# Editing a minibinder against a DUF1858 domain-containing protein

The starting design was a 78-residue helical minibinder, modelled against a DUF1858 domain-containing protein from Acidobacteriota.

Target sequence: MEITPQTRIGDLLDAHPGLEDTLVAAAPAFAKLRNPVLRATVARFATLAHAAQVSGVPLPELMGILRGALGLDAEACPAAGGPVDVAEAWPDWVREDTAGLCLDATELLAQGEHPWAPIQAFLTTSAPGATVILVSDFVPAPLLDRAQARGWLAACARKGDRYGTALRRP

Starting design: SRRRLYREILRLLREAMREARAEGDREAFDALRGFYLYVKAEGEGFPLQDVKNINWILYVNLYPTPAFTQLYRAIRAA

The predicted pose of the binder on its target:
């Protein structure tokens, strides 16, 4: 099994049950993985990136710990090739300087808001070609999936230690 | 109080589960049901930080229905 930021905790533990003890040793937040109800439900959604976020362990450190326990190369986390393509640069249709709406997912979530609502509201009420840029600490795969289901353009690119996601209704 | 928060969390989880069922969102329903059963099993002494972490993980992954958003806000603010 490949270890990436998008690897699901449930899948990881199914493939390598011994990593449960490794995770619990890395941070107290992982002790709840011993609960069978949470293991069967919540762990199916939690990626390594989410686990790093909630545990406070930096993602590269967490991945190094897991790779070390499996006897794998402790190289830096591969950023490209996740569930959606993450580019180093925006495709040509993205113009950051002319985006109609710019959002920060971390700030919105801290305020009790989900980014999807303002994105959907803006793109459905604006003229075609209007673009939203969302900045986040992890790849927002569910938002990309929802955009694709609606026929919207979607791109995700690295922005330093964060990610930028551009969405446009054609 | 912790007792009021416990009752509110369970109420909002049931409402969010009803929303997920009404939308045919089986994945969300199953996840919210698991969260509900976890909190109920822990009782009024539930571990707040673990509940906050689960709440965040589910909220970023599932569709943000009205009751689920109220649940997210209530747990986050606690």
């Amino acid at each position: 099994m490949e270890i990436t930021p998008q690897t699901r905790i449930g899948d990881l533990l199914d493939a390598h049950p011994g990593l449960e003890d490794t995770l619990v040793a890395a941070a107290p937040a992982f002790a709840k993985l011993r609960n069978p109800v949470l293991r069967a439900t919540v762990a199916r959604f939690a990626t390594l990136a989410h686990a790093a976020q909630v545990s406070g362990v930096p993602l590269p450190e967490l991945m190094g710990i897991l790779r070390g326990a499996l006897g794998l190369d402790a190289e830096a986390c591969p950023a490209a090739g996740g569930p959606v393509d993450v580019a180093e640069a925006w495709p040509d249709w993205v113009r950051e300087d002319t985006a109609g709406l710019c959002l920060d997912a971390t700030e919105l979530l801290a305020q009790g808001e989900h980014p999807w609502a303002p994105i959907q509201a803006f793109l459905t009420t604006s003229a075609p070609g209007a673009t939203v840029i969302l900045v986040s600490d992890f790849v927002p795969a569910p938002l990309l999936d929802r955009a694709q289901a609606r026929g919207w353009l979607a791109a995700c690119a690295r922005k330093g230690d964060r990610y930028g996601t551009a969405l446009r209704r054609p | 109080s912790r007792r009021r928060l416990y009752r509110e969390i369970l109420r909002l989880l049931r409402e969010a589960m009803r929303e997920a069922r009404a939308e045919g969102d089986r994945e969300a329903f199953d996840a919210l049901r698991g969260f509900y059963l976890y909190v109920k099993a822990e009782g009024e002494g539930f571990p707040l930080q673990d509940v906050k972490n689960i709440n965040w993980i589910l909220y970023v992954n599932l569709y943000p229905t009205p009751a689920f958003t109220q649940l997210y806000r209530a747990i986050r603010a606690a």

The binder's third helix ran through the middle of the interface, with Ile54, Trp56, Ile57 and Val60 against a surface that included the target's Leu38, Val42, His50, Val54 and Phe138. Its second helix touched target Leu38 and Phe45. The loop after the third helix reached target His114, Trp116 and Arg146, and the fourth helix lay along target Leu109 to Glu113.

All structures and binding outcomes here were computed rather than measured.

## Design 1: Aspartate 50 to glutamate

With aspartate 50 changed to glutamate, predicted binding fell. In the binder's third helix, Asp50 had both packed against target Lys32 and formed a salt bridge with it. Glutamate kept the bridge but lost the packing, and binder Val60 slipped off target His50. The shorter acid probably suited the spacing better, and Asp50 stayed.

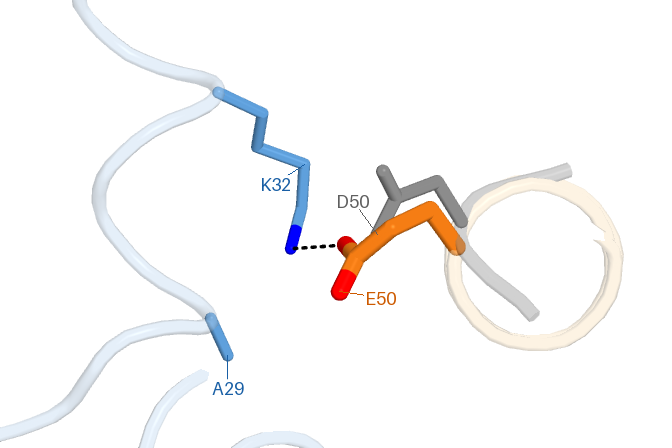
Aspartate 50 to glutamate near target Ala29 and Lys32, with the old side chain gray, the new one orange and target residues blue. Here and below, any dashes link polar atoms that lie close in one sampled model; the text goes by what most predictions agree on, which may be fewer bonds.

## Design 2: Tyrosine 63 to phenylalanine

Changing tyrosine 63 to phenylalanine roughly matched the running best in predicted binding. Either ring at this loop position rested on target Trp116 and Arg146, so the hydroxyl seemed dispensable. Nearby, binder Leu62 moved its backbone hydrogen bond from target Arg146 to His114, and binder Pro64 met Trp116. The edit was not carried forward.

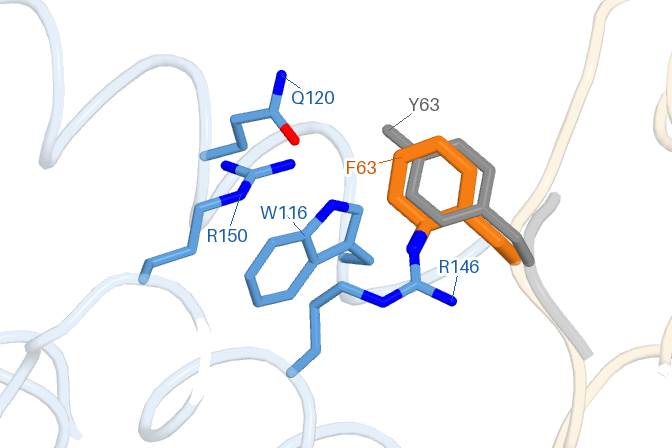
Tyrosine 63 to phenylalanine, with target Trp116, Gln120, Arg146 and Arg150.

## Design 3: Arginine 73 to lysine

Editing arginine 73 to lysine yielded a binder predicted to grip the target less firmly than the running best. From the fourth helix, both side chains formed a salt bridge with target Glu113, but only arginine also hydrogen-bonded to the backbone of target Gly112. Its branched guanidinium group was probably better able to serve both partners. Arg73 was retained.

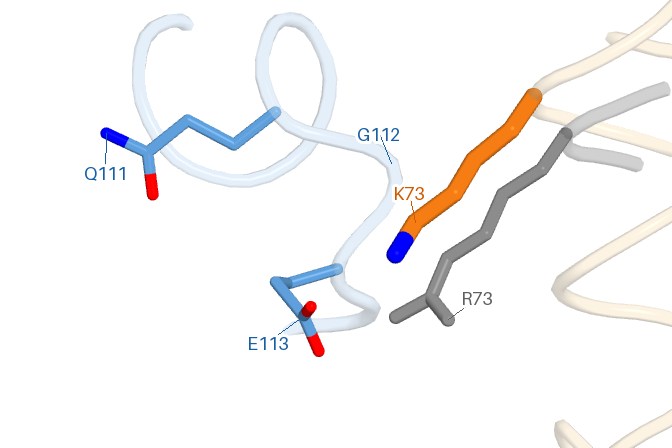
Arginine 73 to lysine beside target Gln111, Gly112 and Glu113.

## Design 4: Tyrosine 59 to tryptophan

With tyrosine 59 replaced by tryptophan, predicted binding dropped sharply. Like tyrosine, the new third-helix residue packed against target Leu109 and His114 and made a backbone hydrogen bond with His114. The contacts did not explain so large a loss, though the double ring may have been an awkward fit. The edit was discarded.

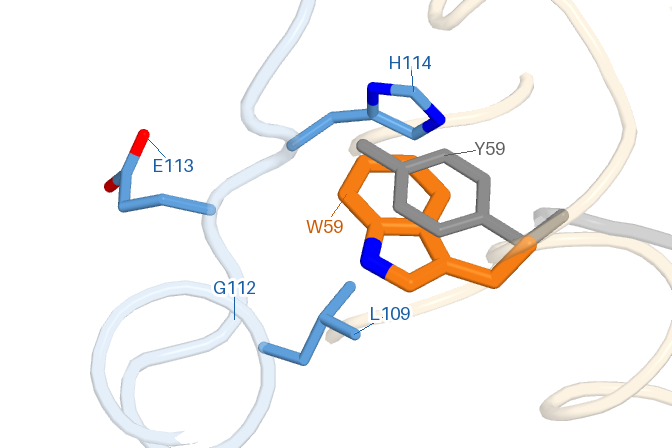
Tyrosine 59 to tryptophan, with target Leu109, Gly112, Glu113 and His114.

## Design 5: Tyrosine 59 to phenylalanine

Changing tyrosine 59 to phenylalanine outperformed the running best in predicted binding. Phenylalanine preserved the packing on target Leu109 and His114 and the backbone hydrogen bond, and it also touched target Glu113. A ring without the hydroxyl may have settled more comfortably, with no polar tip to shed water from. This design became the running best.

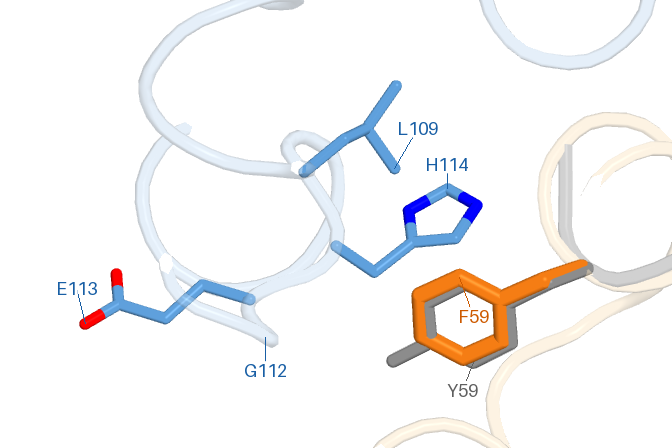
Tyrosine 59 to phenylalanine, with target Leu109, Gly112, Glu113 and His114.

## Design 6: Asparagine 53 to aspartate

Editing asparagine 53 to aspartate gave a firmer predicted grip than the running best. In the third helix, Asn53 had touched only target Val54. Aspartate, almost identical in shape, kept that contact and added packing and a salt bridge with target Lys32, which already paired with binder Asp50 one turn away. The added charge was the likely benefit, although binder Tyr38 also gained contact with target Asn35. Asp53 was carried forward with Phe59.

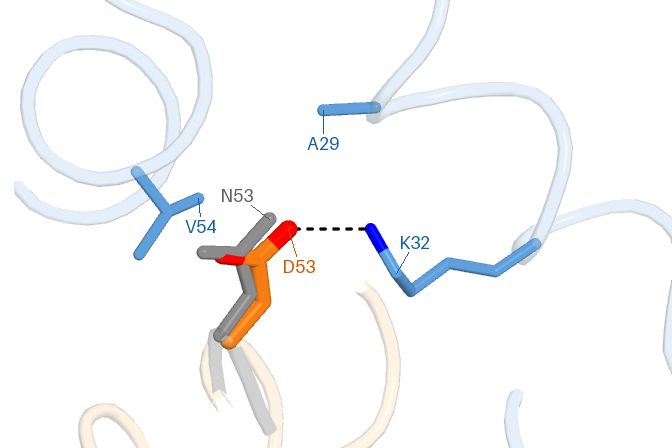
Asparagine 53 to aspartate near target Ala29, Lys32 and Val54.

## Design 7: Phenylalanine 59 to isoleucine

With phenylalanine 59 changed to isoleucine, predicted binding fell steeply. Isoleucine still touched target Leu109 and His114, but the backbone hydrogen bond disappeared. Binder Trp56 also lost target Phe138, and binder Val60 lost Leu109; new polar contacts elsewhere did not compensate. A short, branched side chain apparently could not seat the helix as a flat six-membered ring did. Phe59 stayed.

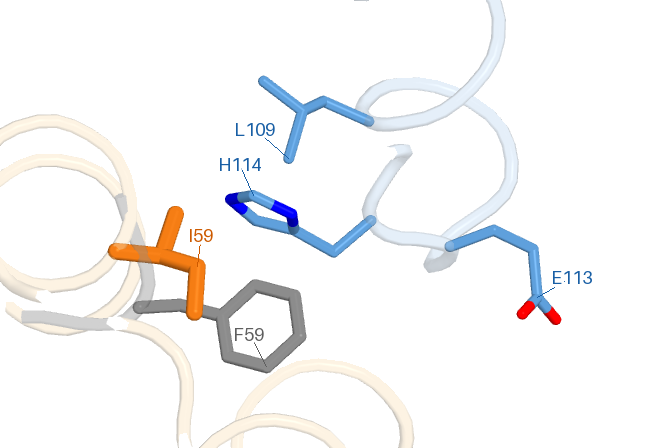
Phenylalanine 59 to isoleucine beside target Leu109, Glu113 and His114.

## Design 8: Tyrosine 63 to phenylalanine

Changing tyrosine 63 to phenylalanine, now alongside Asp53 and Phe59, beat the running best in predicted binding. The ring kept target Trp116 and Arg146 and this time also reached the nonpolar Pro142 and Leu143. Binder Leu62 again switched its backbone hydrogen bond to target His114.

The wider hydrophobic contact, absent in design 2, plausibly explained the gain. The intervening edits may have shifted how the loop sat, but neither was tested separately with Phe63. This design became the running best.

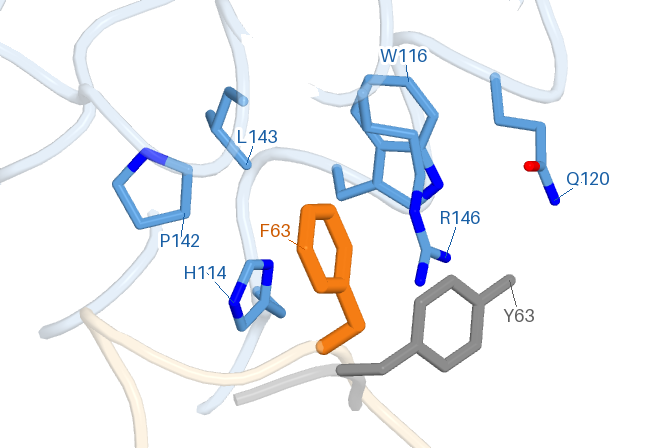
Tyrosine 63 to phenylalanine among target His114, Trp116, Pro142, Leu143 and Arg146.

## Design 9: Phenylalanine 63 to arginine

Editing phenylalanine 63 to arginine yielded a far weaker predicted grip than the running best. The ring's packing vanished, and a positive charge now sat close to target Arg146. Binder Leu62 lost its hydrogen bond with target His114, and binder Pro64 left Trp116. Repulsion and lost hydrophobic contact probably both contributed, and the edit was dropped.

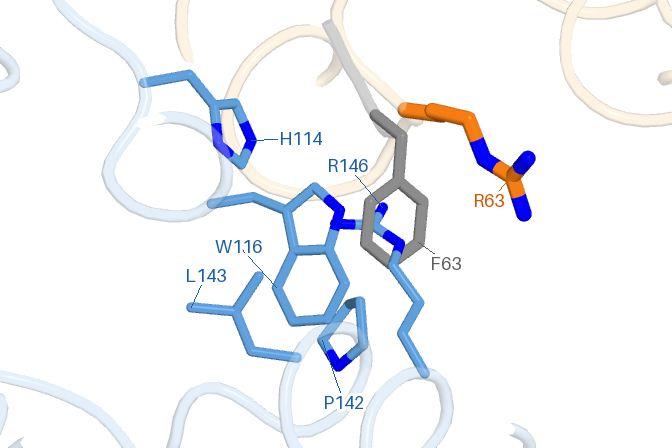
Phenylalanine 63 to arginine among target His114, Trp116, Pro142, Leu143 and Arg146.

## Design 10: Phenylalanine 63 to isoleucine

With phenylalanine 63 replaced by isoleucine, predicted binding declined. Isoleucine touched target Trp116, Pro142 and Arg146 but missed Leu143, and binder Pro64 came off Trp116. The side chain was suitably nonpolar but seemed too small to cover the patch. Phe63 was kept.

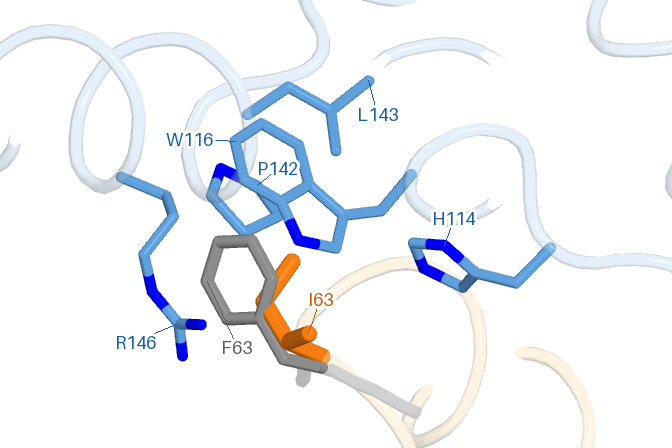
Phenylalanine 63 to isoleucine, with target His114, Trp116, Pro142, Leu143 and Arg146.

## Design 11: Tryptophan 56 to leucine

Changing tryptophan 56 to leucine left the running best far ahead in predicted binding. From the middle of the third helix, Trp56 had spanned target His50, Gln53, Val54 and Phe138. Leucine gave up all of these and only grazed target Leu109, while binder Phe63 lost target Pro142 and Leu143. The broad indole ring appeared to anchor the binder, and it stayed.

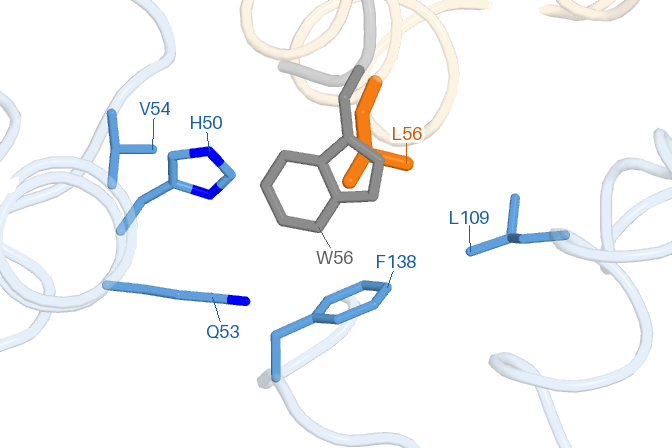
Tryptophan 56 to leucine, with target His50, Gln53, Val54, Leu109 and Phe138.

## Design 12: Tyrosine 38 to histidine

Editing tyrosine 38 to histidine gave a predicted grip about as firm as that of the running best. In the second helix, Tyr38 had packed against target Asn35 and Leu38. Histidine kept Leu38 and hydrogen-bonded to Asn35 instead, apparently an even trade. Tyr38 remained.

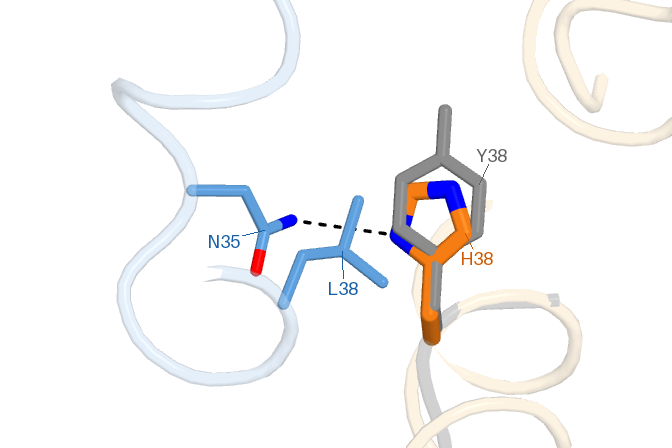
Tyrosine 38 to histidine beside target Asn35 and Leu38.

## Design 13: Asparagine 61 to phenylalanine

With asparagine 61 changed to phenylalanine, predicted binding fell a long way. At the end of the third helix, Asn61 had packed against target Phe45 and, in the running best, hydrogen-bonded to target His50. Phenylalanine touched Phe45, Ala46, His50 and Pro142 but could not make that bond, and binder Pro64 lost target Trp116. The ring may have crowded a site suited to a small polar group. The edit was discarded.

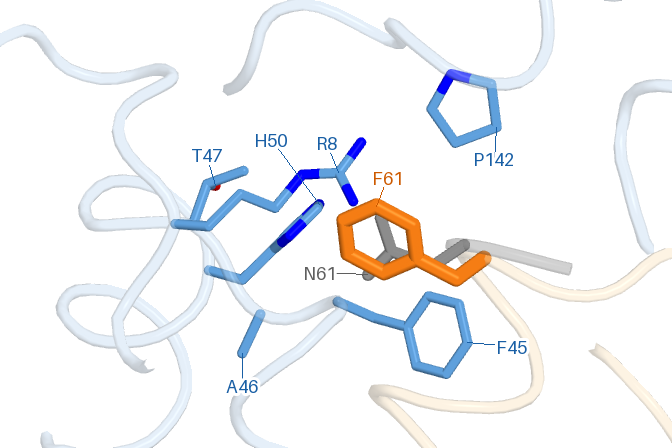
Asparagine 61 to phenylalanine, with target Arg8, Phe45, Ala46, His50 and Pro142.

## Design 14: Arginine 76 to lysine

Changing arginine 76 to lysine roughly equalled the running best in predicted binding. Lysine lost a contact with target Gly112 but kept the packing and the hydrogen bond to the backbone of target Ala110. Unlike at position 73, the backbone bond survived, which may explain why this fourth-helix swap was tolerated. Arg76 stayed.

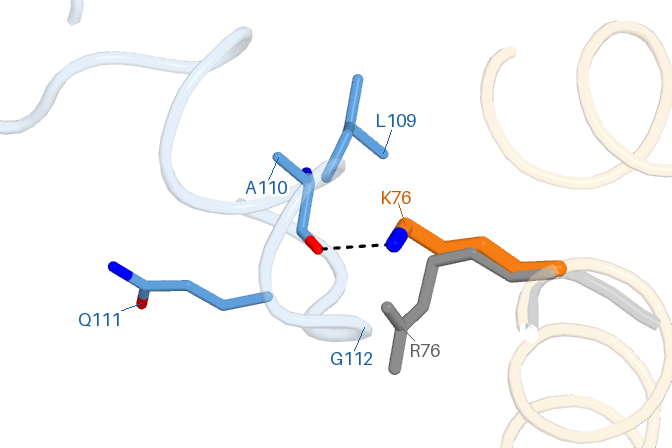
Arginine 76 to lysine along target Leu109, Ala110, Gln111 and Gly112.

## Design 15: Phenylalanine 63 to methionine

Editing phenylalanine 63 to methionine yielded a looser predicted grip than the running best. Methionine touched only target Arg146, giving up Trp116, Pro142 and Leu143. A slender, flexible chain seemed a poor substitute for the ring's flat face, and the edit was not kept.

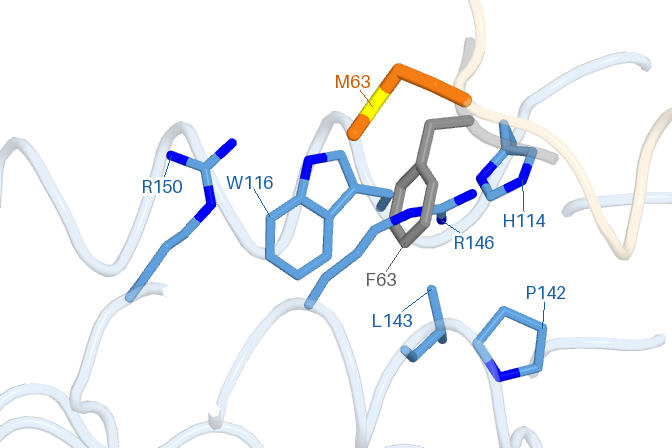
Phenylalanine 63 to methionine among target Trp116, Pro142, Leu143 and Arg146.

## The overall best design

Design 8 was the best overall, combining asparagine 53 to aspartate, tyrosine 59 to phenylalanine and tyrosine 63 to phenylalanine. It was predicted to bind far better than the starting design, and its interface was modelled with confidence.

Final sequence: SRRRLYREILRLLREAMREARAEGDREAFDALRGFYLYVKAEGEGFPLQDVKDINWILFVNLFPTPAFTQLYRAIRAA

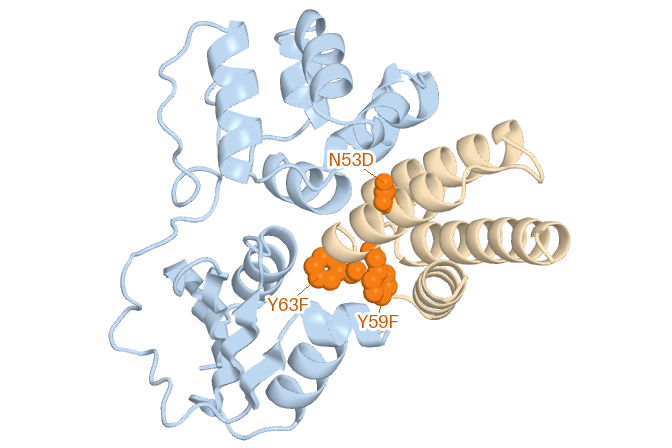
The whole final complex, with the target pale blue, the binder pale orange and side chains that differ from the start as orange spheres.

## What this target wanted from a binder

The predictions favored well-fitted aromatic rings at the heart of the interface: binder Trp56 against target His50, Val54 and Phe138, Phe59 against Leu109 and His114, and Phe63 against Trp116, Pro142, Leu143 and Arg146. Phe63 showed its advantage over tyrosine only with Asp53 and Phe59 present.

Around these, they favored aspartates at binder positions 50 and 53 for target Lys32, asparagine at 61 for target His50, and arginine at 73 for target Gly112 and Glu113. Histidine at 38 and lysine at 76 were tolerated.

The largest predicted losses came from leucine at 56, tryptophan or isoleucine at 59, a bulky ring at 61 and a positive charge at 63. Isoleucine or methionine at 63, glutamate at 50 and lysine at 73 were also disfavored, so matching hydrophobicity or charge was not enough without the shape to go with it.